Changing an Antibody Fv Against a Probable Dihydroxyacetone Kinase Regulator

The target was a probable dihydroxyacetone kinase regulator from Bacillota, and the sequence used may be only one domain of it. The binder was an antibody Fv, a heavy and a light variable domain. Structures and binding outcomes in this document were all computed, not measured.

Target sequence: MEKERITTTMTKRALAASLKKLMNQKALDKISIREIVEDCGVNRKTFYYHFTNIYDLLNWMFEDEAIEPVRKYDYLTEYDEVVRFAINYVEENEHVVSSAINALGRDELKKFFYNNFIENMRKIVDDISKEMVIPEDYKDFLIDFYTDSFASLLTNWTHNKDKNDKEKYIEYISITLFEGIRPDLERTHEHFANK

Starting antibody Fv, heavy then light: VH: QVQLVESGGGVVQPGRSLRLSCAASGFTINQKGMHWIRQSPGKGLEWVAIIFANDDYTYYADSVKGRFTISRDNSKNTLYLQMNSLRAEDTAVYYCAKGDQDEFGSKRAMDVWGQGTTVTVSS VL: DIQMTQSPSTLSTSVGDRVTITCRASQSIENYLAWYQQKPGKAPKLLIYKFHFLHSGVPSRFSGSGSGTEFTLTISSLQPDDFATYYCQQGNPPLTFGQGTKLEIK

Structure prediction before any mutation:
């Protein structure tokens, strides 16, 4: 069971590495499943056992490379490490990220980040607000607002990097977005608790 | 307006053959994974077969492997199920269904279904 | 084949009630679980995919949760339109469905 899980992950990573290599050579929408499986020495049956199409593989690659490594962080206290890792990933994989945007659109990549960070953002807001008087619909609004903003900032980094210092960009996201959550909740609590 | 319409169902004797058709509109059938699912009285839903997007690779449930063939004609935007050596247990409503519209990552679910066509295998 | 077992088989309930339907897999299916609603004489309709994401147009009173081998569909406040049969489906080939849960008016 554990041995089969390790082998399965290695197979998925081999497929992802072949996709990445081919994305450096041509547009994502011109890459075939045949090319991927031939490059990494497997067959189409192996591909379809793991993935329904190339975009499924690409999504898995981004989850494995950009999201899984930051799951270990405590988002309440280590958000700057999360922000730094995500910005570094987008920068270090600029060609792959740009190829994905060209094929899928910027909104699809933003949705990827949103969907992968929303539960962590919910946990932060819930932890801070657990003894506060906060309307549930306002809490949902804040979770959506901060998650959407973070996803947008990550998606747009490659467009903005020539205009911005990376270390300042990371710092400003941390200050404005993550360190802003508690003050927002505290203001709301004071408003509704003093009816 | 994505739509799937099955046809070709009927009453047949055991051991005979039948070909089902599924006409697709509002999307290009080659660009999506296409499925057949059947539902028998009292048994619920059973997945039958898939033909994958932009590829002629096919995969079948063990209960139909070797007897049924899924195919498509891209010029007619139509999915087919050729059913040979039919058995009483193949009696069901047969649905065609398309894989979801998610371009990034797969839901591994069927987001549009046809109305179904009924196949009855009896002596 | 991965076996999917739903409980309960039938549930009698009233408008406004909170409803919970459970689906168990015979082995881990990761997060590839979908929920469908089916009304008599109609094809199934996708409600939820990847165990907790709502399909487009599905009311927010529907939600999904779970992991690994045990998954739950919840209807927070039952509406008259929600009386139907519900199926779970796992997405690892070969695809398999639960036997269904019929939701009836009390």
């Amino acid at each position: 069971m554990e041995k089969e899980r390790i082998t399965t992950t290695m197979t998925k990573r081999a497929l992802a590495a072949s996709l990445k290599k081919l994305m450096n050579q041509k547009a994502l929408d011109k890459i075939s499943i045949r090319e991927i499986v031939e490059d990494c020495g497997v067959n189409r049956k192996t591909f379809y056992y793991h993935f329904t199409n190339i975009y499924d593989l690409l999504n898995w690659m981004f989850e494995d490379e950009a999201i899984e490594p930051v799951r270990k962080y405590d988002y309440l206290t280590e958000y700057d490490e999360v922000v730094r890792f995500a910005i570094n990933y987008v920068e270090e994989n600029e060609h792959v990220v740009s190829s994905a945007i060209n094929a899928l659109g910027r909104d699809e990549l933003k949705k990827f980040f949103y969907n992968n960070f929303i539960e962590n953002m919910r946990k932060i807001v819930d932890d801070i607000s657990k003894e506060m008087v906060i309307p549930e619909d306002y809490k949902d609004f804040l979770i959506d607002f901060y998650t959407d903003s973070f996803a947008s900032l990550l998606t747009n980094w490659t467009h903005n990097k020539d205009k911005n210092d990376k270390e300042k960009y990371i710092e400003y996201i941390s200050i404005t977005l993550f360190e802003g959550i508690r003050p927002d909740l505290e203001r709301t609590h004071e408003h509704f608790a003093n009816k | 307006q994505v739509q799937l319409v099955e046809s070709g169902g009927g009453v047949v004797q055991p051991g005979r053959s039948l070909r089902l058709s599924c006409a697709a509109s509002g999307f290009t059938i080659n660009q999506k994974g296409m499925h057949w699912i059947r539902q028998s009285p009292g048994k619920g839903l059973e997945w039958v077969a898939i033909i994958f997007a932009n590829d002629d690779y096919t995969y079948y449930a063990d209960s139909v492997k070797g007897r049924f063939t899924i195919s498509r004609d891209n010029s007619k935007n139509t999915l087919y199920l050729q059913m040979n050596s039919l058995r009483a247990e193949d009696t069901a409503v047969y649905y065609c269904a398309k894989g979801d519209q998610d371009e990034f990552g797969s839901k591994r679910a069927m987001d549009v279904w046809g109305q179904g066509t009924t196949v009855t295998v009896s002596s | 084949d991965i076996q999917m077992t739903q409980s309960p088989s039938t549930l009698s309930t009233s408008v406004g009630d909170r409803v919970t339907i459970t689906c168990r897999a015979s082995q881990s299916i990761e997060n590839y679980l979908a929920w469908y609603q089916q009304k008599p004489g109609k094809a199934p309709k996708l409600l939820i995919y990847k165990f907790h994401f709502l399909h487009s147009g599905v009311p927010s009173r529907f939600s999904g949760s779970g992991s690994g081998t045990e998954f739950t569909l919840t209807i927070s406040s039952l509406q008259p339109d929600d009386f139907a049969t519900y199926y779970c489906q796992q997405g690892n080939p070969p695809l398999t469905f639960g036997q269904g849960t019929k939701l009836e008016i009390k």

Residue numbers simply count along each chain as shown. The site posed a mixed chemical problem. Most of it was helical, with a short loop at target Phe51 to Asn53. Target Lys12, Arg44 and Lys45 offered positive charge, while Asp56, Glu63 and Glu108 offered negative charge. Between them lay aromatic residues such as Tyr48 and Tyr49, and a greasy patch formed by Leu58, Phe62, Leu104 and Phe112. A binder had to match charges while also burying nonpolar surface.

In the starting model, heavy CDR-H2 worked the Arg44 to Tyr48 region through Phe52, Asp55 and Tyr57. Heavy CDR-H3 placed Phe104 on the greasy patch, with Ser106 and Arg108 near target Asp56. The light chain added a salt bridge from Glu30 to target Lys12, and Phe53 rested against target Asn115. Each variant below was compared with the template, meaning the best design so far.

1. Following heavy Ser106Arg, this binder was predicted to bind the target far more weakly, so the template stayed as it was. Ser106, in CDR-H3, had hydrogen-bonded to target Thr52 and packed against Thr52 and Asp56. Arg106 gave up those contacts and only grazed target Asn59. Nearby, heavy Glu103 now sat close to target Glu108, a pairing of like charges. The likely reason is that a long, charged side chain could not replace a small polar one here.

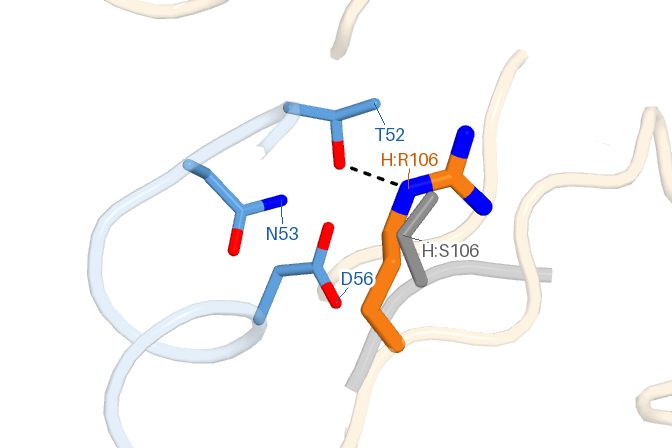
Heavy Ser106Arg near target Thr52, Asn53 and Asp56, with the old side chain in gray, the new one in orange and the target's residues in blue. Dashes in these pictures mark polar contacts in a single prediction; the text counts only contacts that most of the models share.

2. According to the structural model, heavy Phe52Leu with light Lys50Arg greatly decreased binding to the target, and neither change was kept. Heavy Phe52, in CDR-H2, had packed on target Tyr48; light Lys50, in CDR-L2, had made only slight contact with target Asn59. Neither replacement could be placed reliably. Losing an aromatic partner for Tyr48 may have contributed, but the pair does not show which change did the harm.

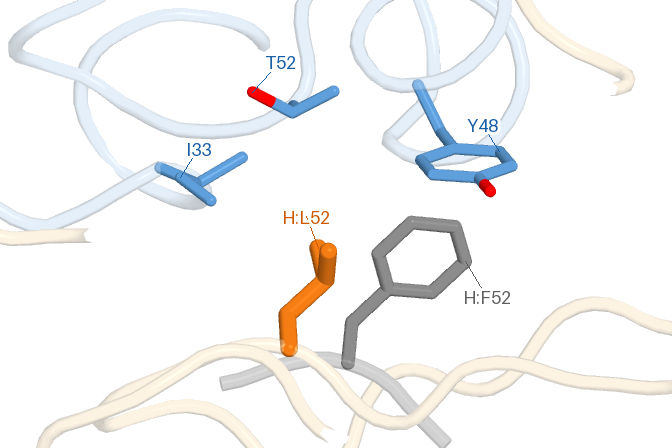
Heavy Phe52Leu beside target Ile33, Tyr48 and Thr52.

3. What heavy Phe104Ser produced, where the target is concerned, was weaker predicted binding, and the template was retained. Phe104, in CDR-H3, had covered target Leu58, Asn59, Phe62, Leu104 and Phe112. Ser104 made only light contact with Glu108 and Lys111. As this was a single change, the loss can be assigned to it: a small, polar side chain probably could not fill a largely nonpolar patch.

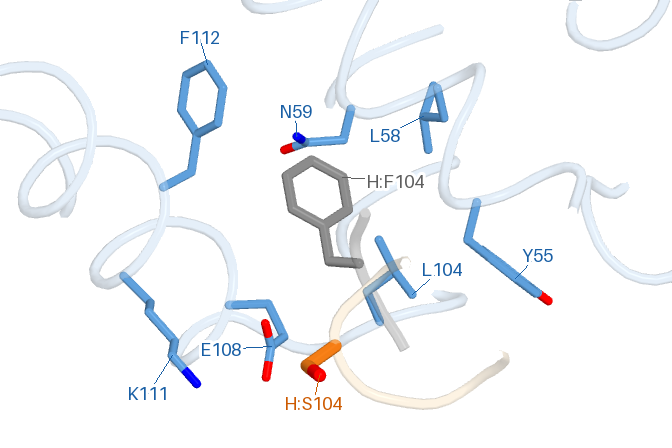
Heavy Phe104Ser among target Tyr55, Leu58, Asn59, Leu104, Glu108, Lys111 and Phe112.

4. Taken together, heavy Ser106Val and light Phe53Tyr gave a variant that may well bind the target about as tightly as the template, by prediction; it was not carried forward. Val106 lost the hydrogen bond to target Thr52 but still packed on Asp56. In CDR-L2, Tyr53 kept the packing on target Asn115 and added a hydrogen bond to its backbone. Heavy Asp102 also came to rest on target Tyr55. The new polar contact may have offset the lost one, though the pair cannot prove it.

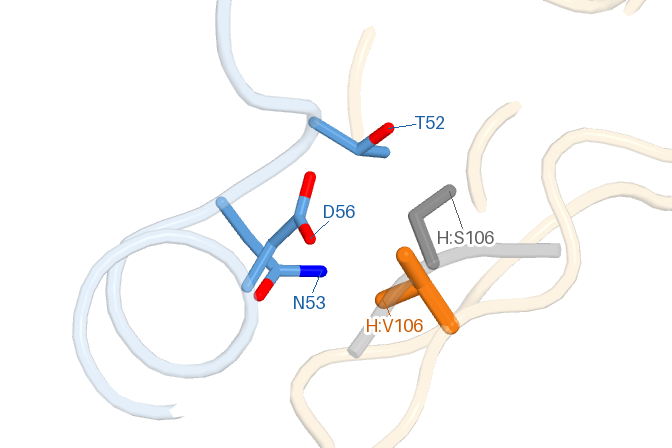
Heavy Ser106Val near target Thr52, Asn53 and Asp56.

5. For the variant with heavy Phe104Ala and light Tyr32Gln, the interface with the target was predicted to bind worse, and the template was unchanged. Ala104 touched target Asn59 and Glu108 only lightly, where Phe104 had covered the greasy patch. In CDR-L1, Tyr32 had made slight contact with target Asp56, and Gln32 made no steady contact. Heavy Tyr59 gained packing on target Lys45, and heavy Arg108 gained a hydrogen bond to the backbone of Tyr49. These gains did not compensate, plausibly because alanine buries so little nonpolar surface, though the light-chain change may also have mattered.

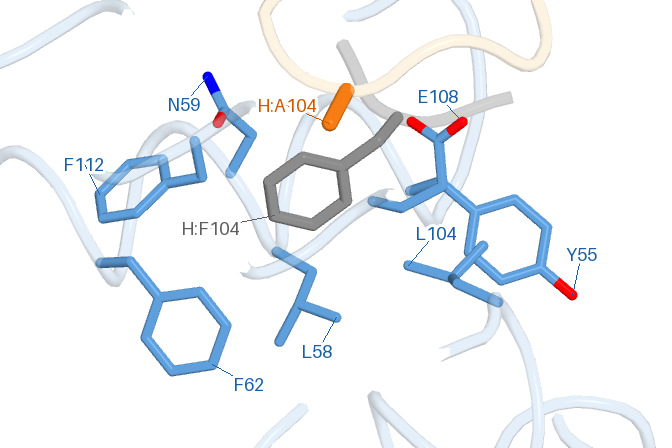
Heavy Phe104Ala with target Tyr55, Leu58, Asn59, Phe62, Leu104, Glu108 and Phe112.

6. The next variant combined heavy Phe52Leu with heavy Arg108Ser. Predicted call: binding was greatly reduced, and the template stood. Phe52 had packed on target Tyr48. Arg108, in CDR-H3, had formed a salt bridge with target Asp56 and a hydrogen bond to the backbone of His50. The model gave no dependable position for either new side chain. Serine carries no charge to pair with Asp56, which is a likely part of the loss, but the two changes were not separated.

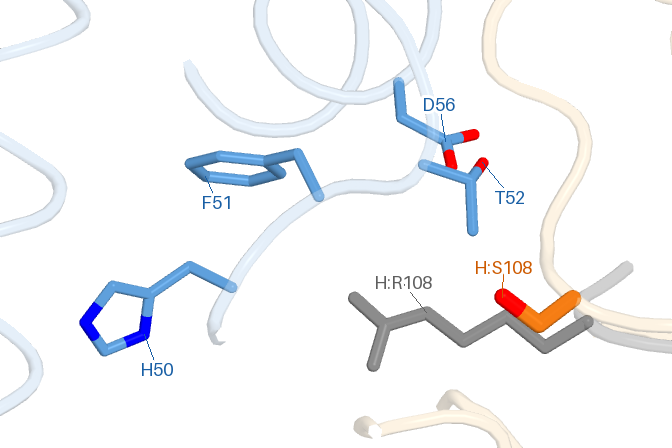
Heavy Arg108Ser near target His50, Phe51, Thr52 and Asp56.

7. Following heavy Tyr57Gln and heavy Phe104Tyr, this binder was predicted to bind the target far more weakly, and both changes were dropped. Tyr57, in CDR-H2, had packed on target Arg44, Lys45 and Tyr48, while Phe104 had filled the greasy patch. Neither new residue had a trustworthy placement, so the contacts do not explain the result. Both replacements brought added polarity to places where the original side chains had packed, which may be relevant.

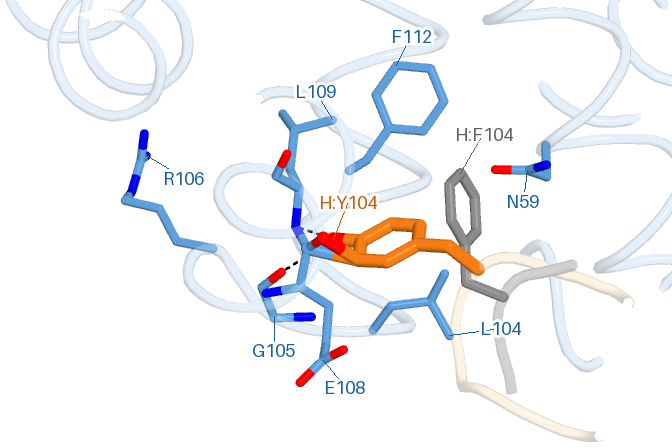
Heavy Phe104Tyr with target Asn59, Leu104, Gly105, Arg106, Glu108, Leu109 and Phe112.

8. According to the structural model, heavy Asp55Tyr greatly decreased binding to the target, so Asp55 remained in the template. In CDR-H2, Asp55 had formed a salt bridge with target Arg44, hydrogen-bonded to Tyr48 and packed on both. Tyr55 had no reliable position. Tyrosine lacks the negative charge that answered Arg44, and this is the probable reason for the loss.

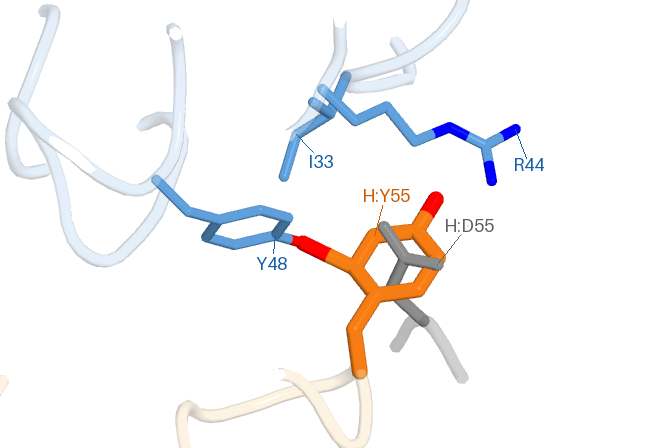
Heavy Asp55Tyr beside target Ile33, Arg44 and Tyr48.

9. What heavy Asp55Pro produced, where the target is concerned, was far weaker predicted binding, and the template again kept Asp55. The same salt bridge to target Arg44 and hydrogen bond to Tyr48 were at stake, and the model could not place Pro55 with confidence. Proline, like tyrosine, cannot supply the negative charge, which fits both variants at this position.

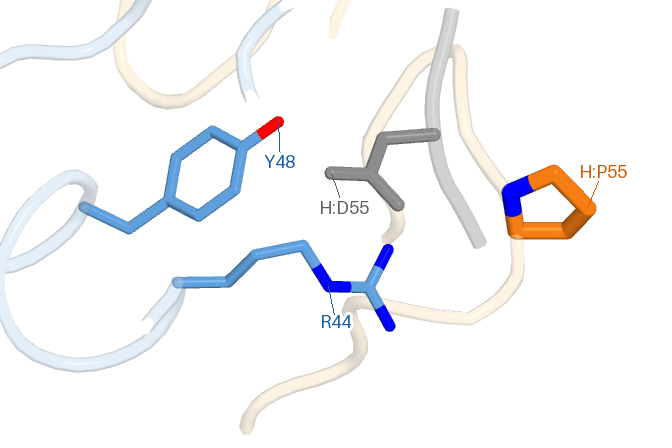
Heavy Asp55Pro, laid onto the earlier design's pose, with target Arg44 and Tyr48.

10. Taken together, heavy Gly105Phe and light Phe53Ile gave a variant that may well bind the target more tightly than the template, by prediction. Both changes were carried forward. In CDR-H3, Gly105 had shared a backbone-to-backbone hydrogen bond with target Tyr55; Phe105 instead packed on Glu108, Lys111 and Phe112. Light Ile53 lost its predecessor's steady contact with target Asn115, while heavy Asp102 gained packing on Tyr55. The added aromatic contact with Phe112 may have helped, but the pair leaves the credit unassigned.

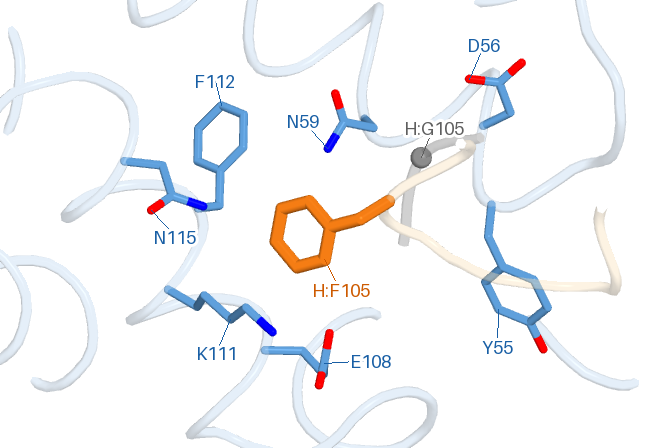
Heavy Gly105Phe near target Tyr55, Asp56, Asn59, Glu108, Lys111, Phe112 and Asn115.

11. For the heavy Glu103Tyr variant, the interface with the target was predicted to bind far worse, and the template kept Glu103. In CDR-H3, Glu103 had made only slight contact with target Asn53, Tyr55 and Asp56. Tyr103 packed on Leu104 and Glu108, and heavy Phe104 and Phe105 gained packing on Glu108 and Asn115. Heavy Asp102 lost its contact with Tyr55. Overall, the listed contacts do not account for so large a loss.

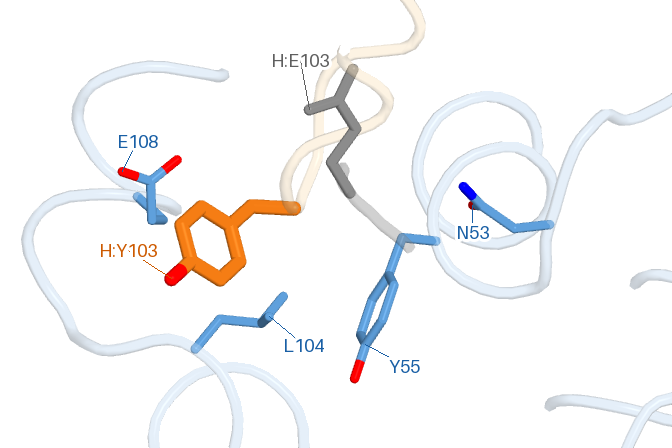
Heavy Glu103Tyr with target Asn53, Tyr55, Leu104 and Glu108.

12. Light Pro93Met was examined next. Predicted call: binding was enhanced, and Met93 joined the template. In CDR-L3, Pro93 had packed on target Tyr49. Met93 kept that packing and added a backbone-to-backbone hydrogen bond. On the heavy chain, Tyr57 gained a hydrogen bond to the backbone of target Lys45, Tyr59 packed on Lys45, and Ser106 hydrogen-bonded to Asn53. Methionine's longer nonpolar side chain plausibly suited the aromatic Tyr49.

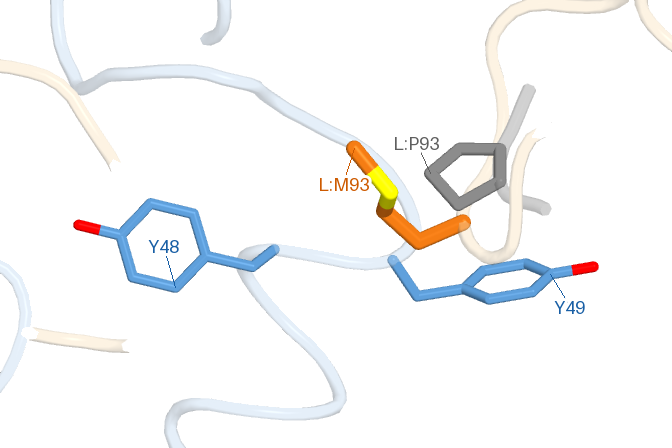
Light Pro93Met beside target Tyr48 and Tyr49.

13. Following heavy Asn54Glu and heavy Asp100Leu, this binder was predicted to bind the target more weakly, and neither change was kept. In CDR-H2, Asn54 had no steady contact, whereas Glu54 packed on target Ile33. In CDR-H3, Asp100 had hydrogen-bonded to target Thr52, and Leu100 made no steady contact. Heavy Asp102 also moved near target Glu108, placing like charges together. Losing a polar contact and gaining repulsion may explain the result, but the two changes cannot be told apart.

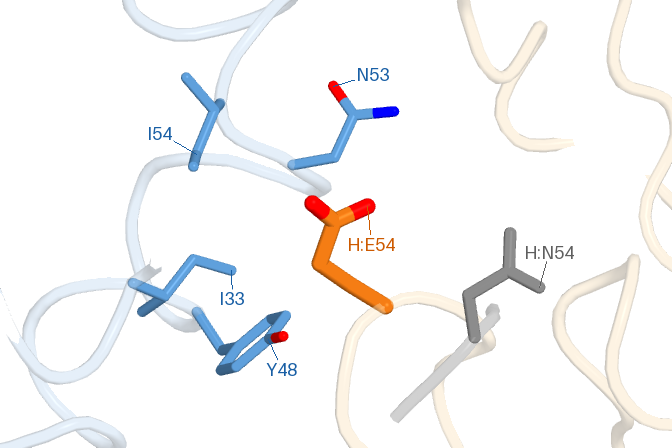
Heavy Asn54Glu near target Ile33, Tyr48, Asn53 and Ile54.

14. According to the structural model, heavy Tyr59His with light Glu30Asp decreased binding to the target, and the template was retained. In CDR-H2, Tyr59 had packed on target Lys45, and His59 found no steady contact. In CDR-L1, Asp30 kept the salt bridge to target Lys12 but lost the hydrogen bond that Glu30 made to Trp60. Aspartate's shorter side chain may reach less well, although the histidine change could equally be responsible. New light-chain contacts with target Asn115, from His52 and Ile53, did not rescue the variant.

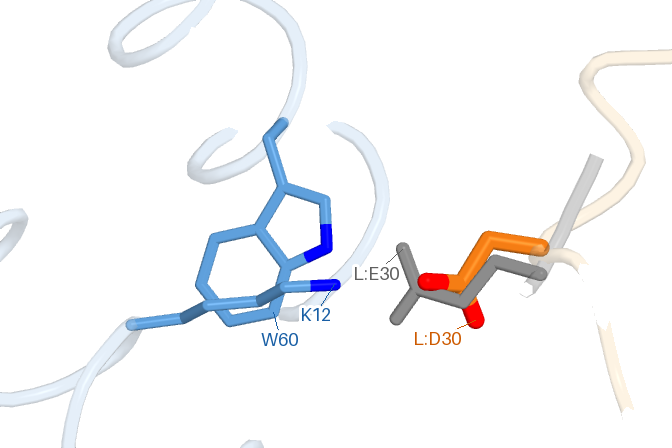
Light Glu30Asp with target Lys12 and Trp60.

15. What heavy Phe104Trp and heavy Arg108Gly produced, where the target is concerned, was weaker predicted binding, and both were set aside. Trp104 still covered the greasy patch but lost a backbone hydrogen bond to target Asn59. Gly108 lost the salt bridge to Asp56, the hydrogen bond to the backbone of His50 and packing on Thr52. Heavy Lys107 partly stepped in, packing on Asp56 and hydrogen-bonding to the backbone of His50. Glycine's missing side chain is a plausible cause, but the tryptophan was not tested separately.

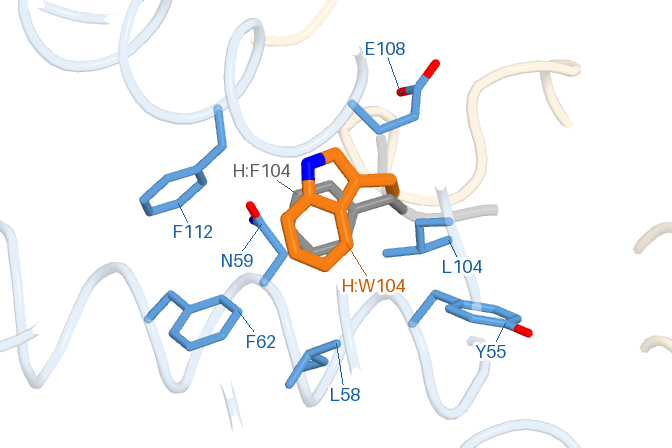
Heavy Phe104Trp with target Tyr55, Leu58, Asn59, Phe62, Leu104, Glu108 and Phe112.

16. Taken alone, the heavy Phe104Leu variant may well bind the target about as tightly as the template, by prediction; Phe104 was kept. Leu104 still packed on target Leu58, Asn59, Phe62, Leu104 and Phe112, and also reached Glu108 and Leu109. Its backbone hydrogen bond moved from Asn59 to Glu108. Leucine is nonpolar and fairly large, so it probably met the patch's main need without an aromatic ring.

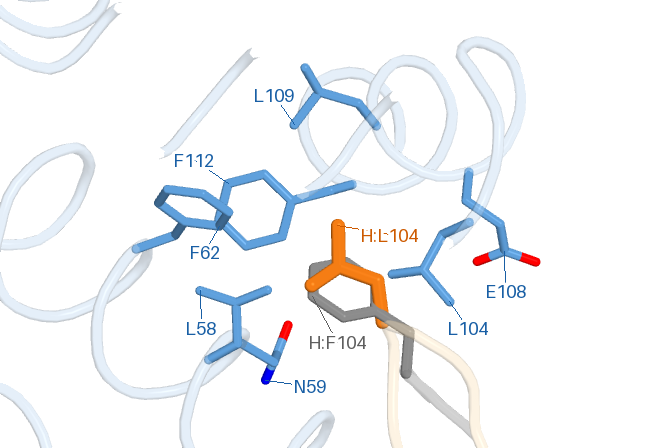
Heavy Phe104Leu with target Leu58, Asn59, Phe62, Leu104, Glu108, Leu109 and Phe112.

17. For the variant with heavy Tyr57Val and heavy Phe105Ser, the interface with the target was predicted to bind better, and both changes entered the template. Val57 kept packing on target Tyr48 but gave up contacts with Arg44 and Lys45. Ser105 only grazed Glu108, where Phe105 had packed on Glu108, Lys111 and Phe112. Meanwhile, the backbone of heavy Thr58 and the side chain of Tyr59 each gained a hydrogen bond to the backbone of Lys45. These neighboring polar contacts may have made up for the lost packing, but the benefit belongs to the pair.

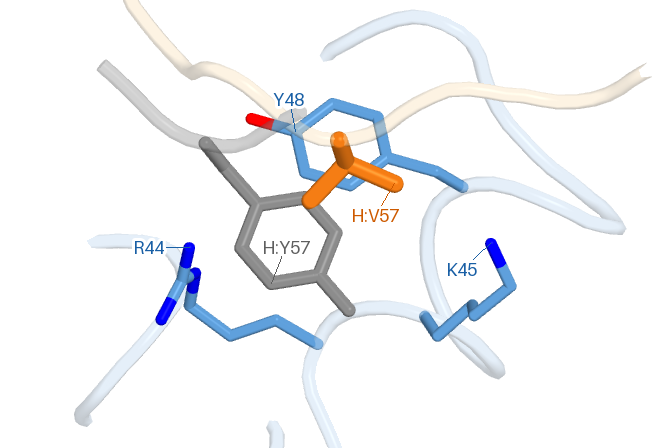
Heavy Tyr57Val near target Arg44, Lys45 and Tyr48.

This last template was the best design overall, with predicted binding far stronger than the starting Fv's. It differed from the start by heavy Tyr57Val and Gly105Ser, and by light Phe53Ile and Pro93Met.

Final antibody Fv, heavy then light: VH: QVQLVESGGGVVQPGRSLRLSCAASGFTINQKGMHWIRQSPGKGLEWVAIIFANDDVTYYADSVKGRFTISRDNSKNTLYLQMNSLRAEDTAVYYCAKGDQDEFSSKRAMDVWGQGTTVTVSS VL: DIQMTQSPSTLSTSVGDRVTITCRASQSIENYLAWYQQKPGKAPKLLIYKFHILHSGVPSRFSGSGSGTEFTLTISSLQPDDFATYYCQQGNMPLTFGQGTKLEIK

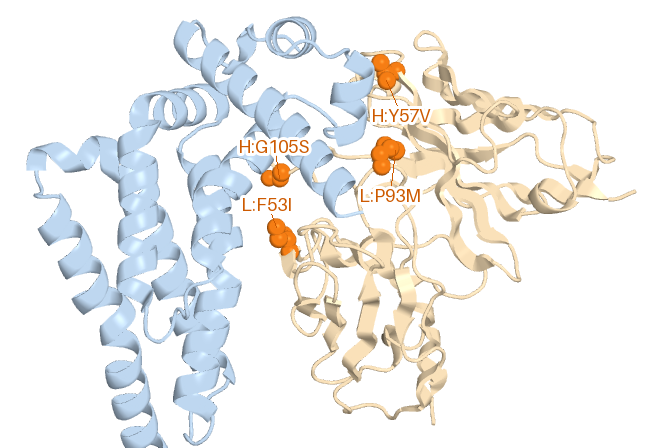
The whole final complex, with the target in pale blue, the binder in pale orange and the side chains that differ from the start shown as orange spheres.

What this target wants from a binder, as far as the predictions go, is a nonpolar anchor framed by well-placed charges. Heavy position 104 is the anchor: the predictions favor phenylalanine or leucine against target Leu58, Phe62, Leu104 and Phe112. Serine was worse there on its own; alanine, tyrosine and tryptophan appeared only in losing pairs, so they are less certain. Heavy position 55 favors aspartate facing target Arg44, since tyrosine and proline both brought large predicted losses.

Heavy Arg108 pairs with target Asp56 and is best kept, though its replacements were never tested alone. The same caution applies to heavy Phe52, which packs on Tyr48. Heavy 106 favors a small side chain and should not be arginine; valine was tolerated alongside a light-chain change. Heavy Glu103 is best left alone, for reasons the contacts do not reveal. Heavy 57 can be valine in the final setting, with Tyr59 holding target Lys45, while the large aromatic at heavy 105 proved dispensable there.

On the light chain, methionine at 93 is favored against target Tyr49, and Glu30 suits target Lys12 and Trp60. In the final model, light Lys50 also formed a salt bridge with target Glu63, making it a sensible residue to preserve. Above all, the predictions advise against putting polar or very small side chains on the greasy patch, removing charges that already have partners, or crowding negative charge around target Glu108.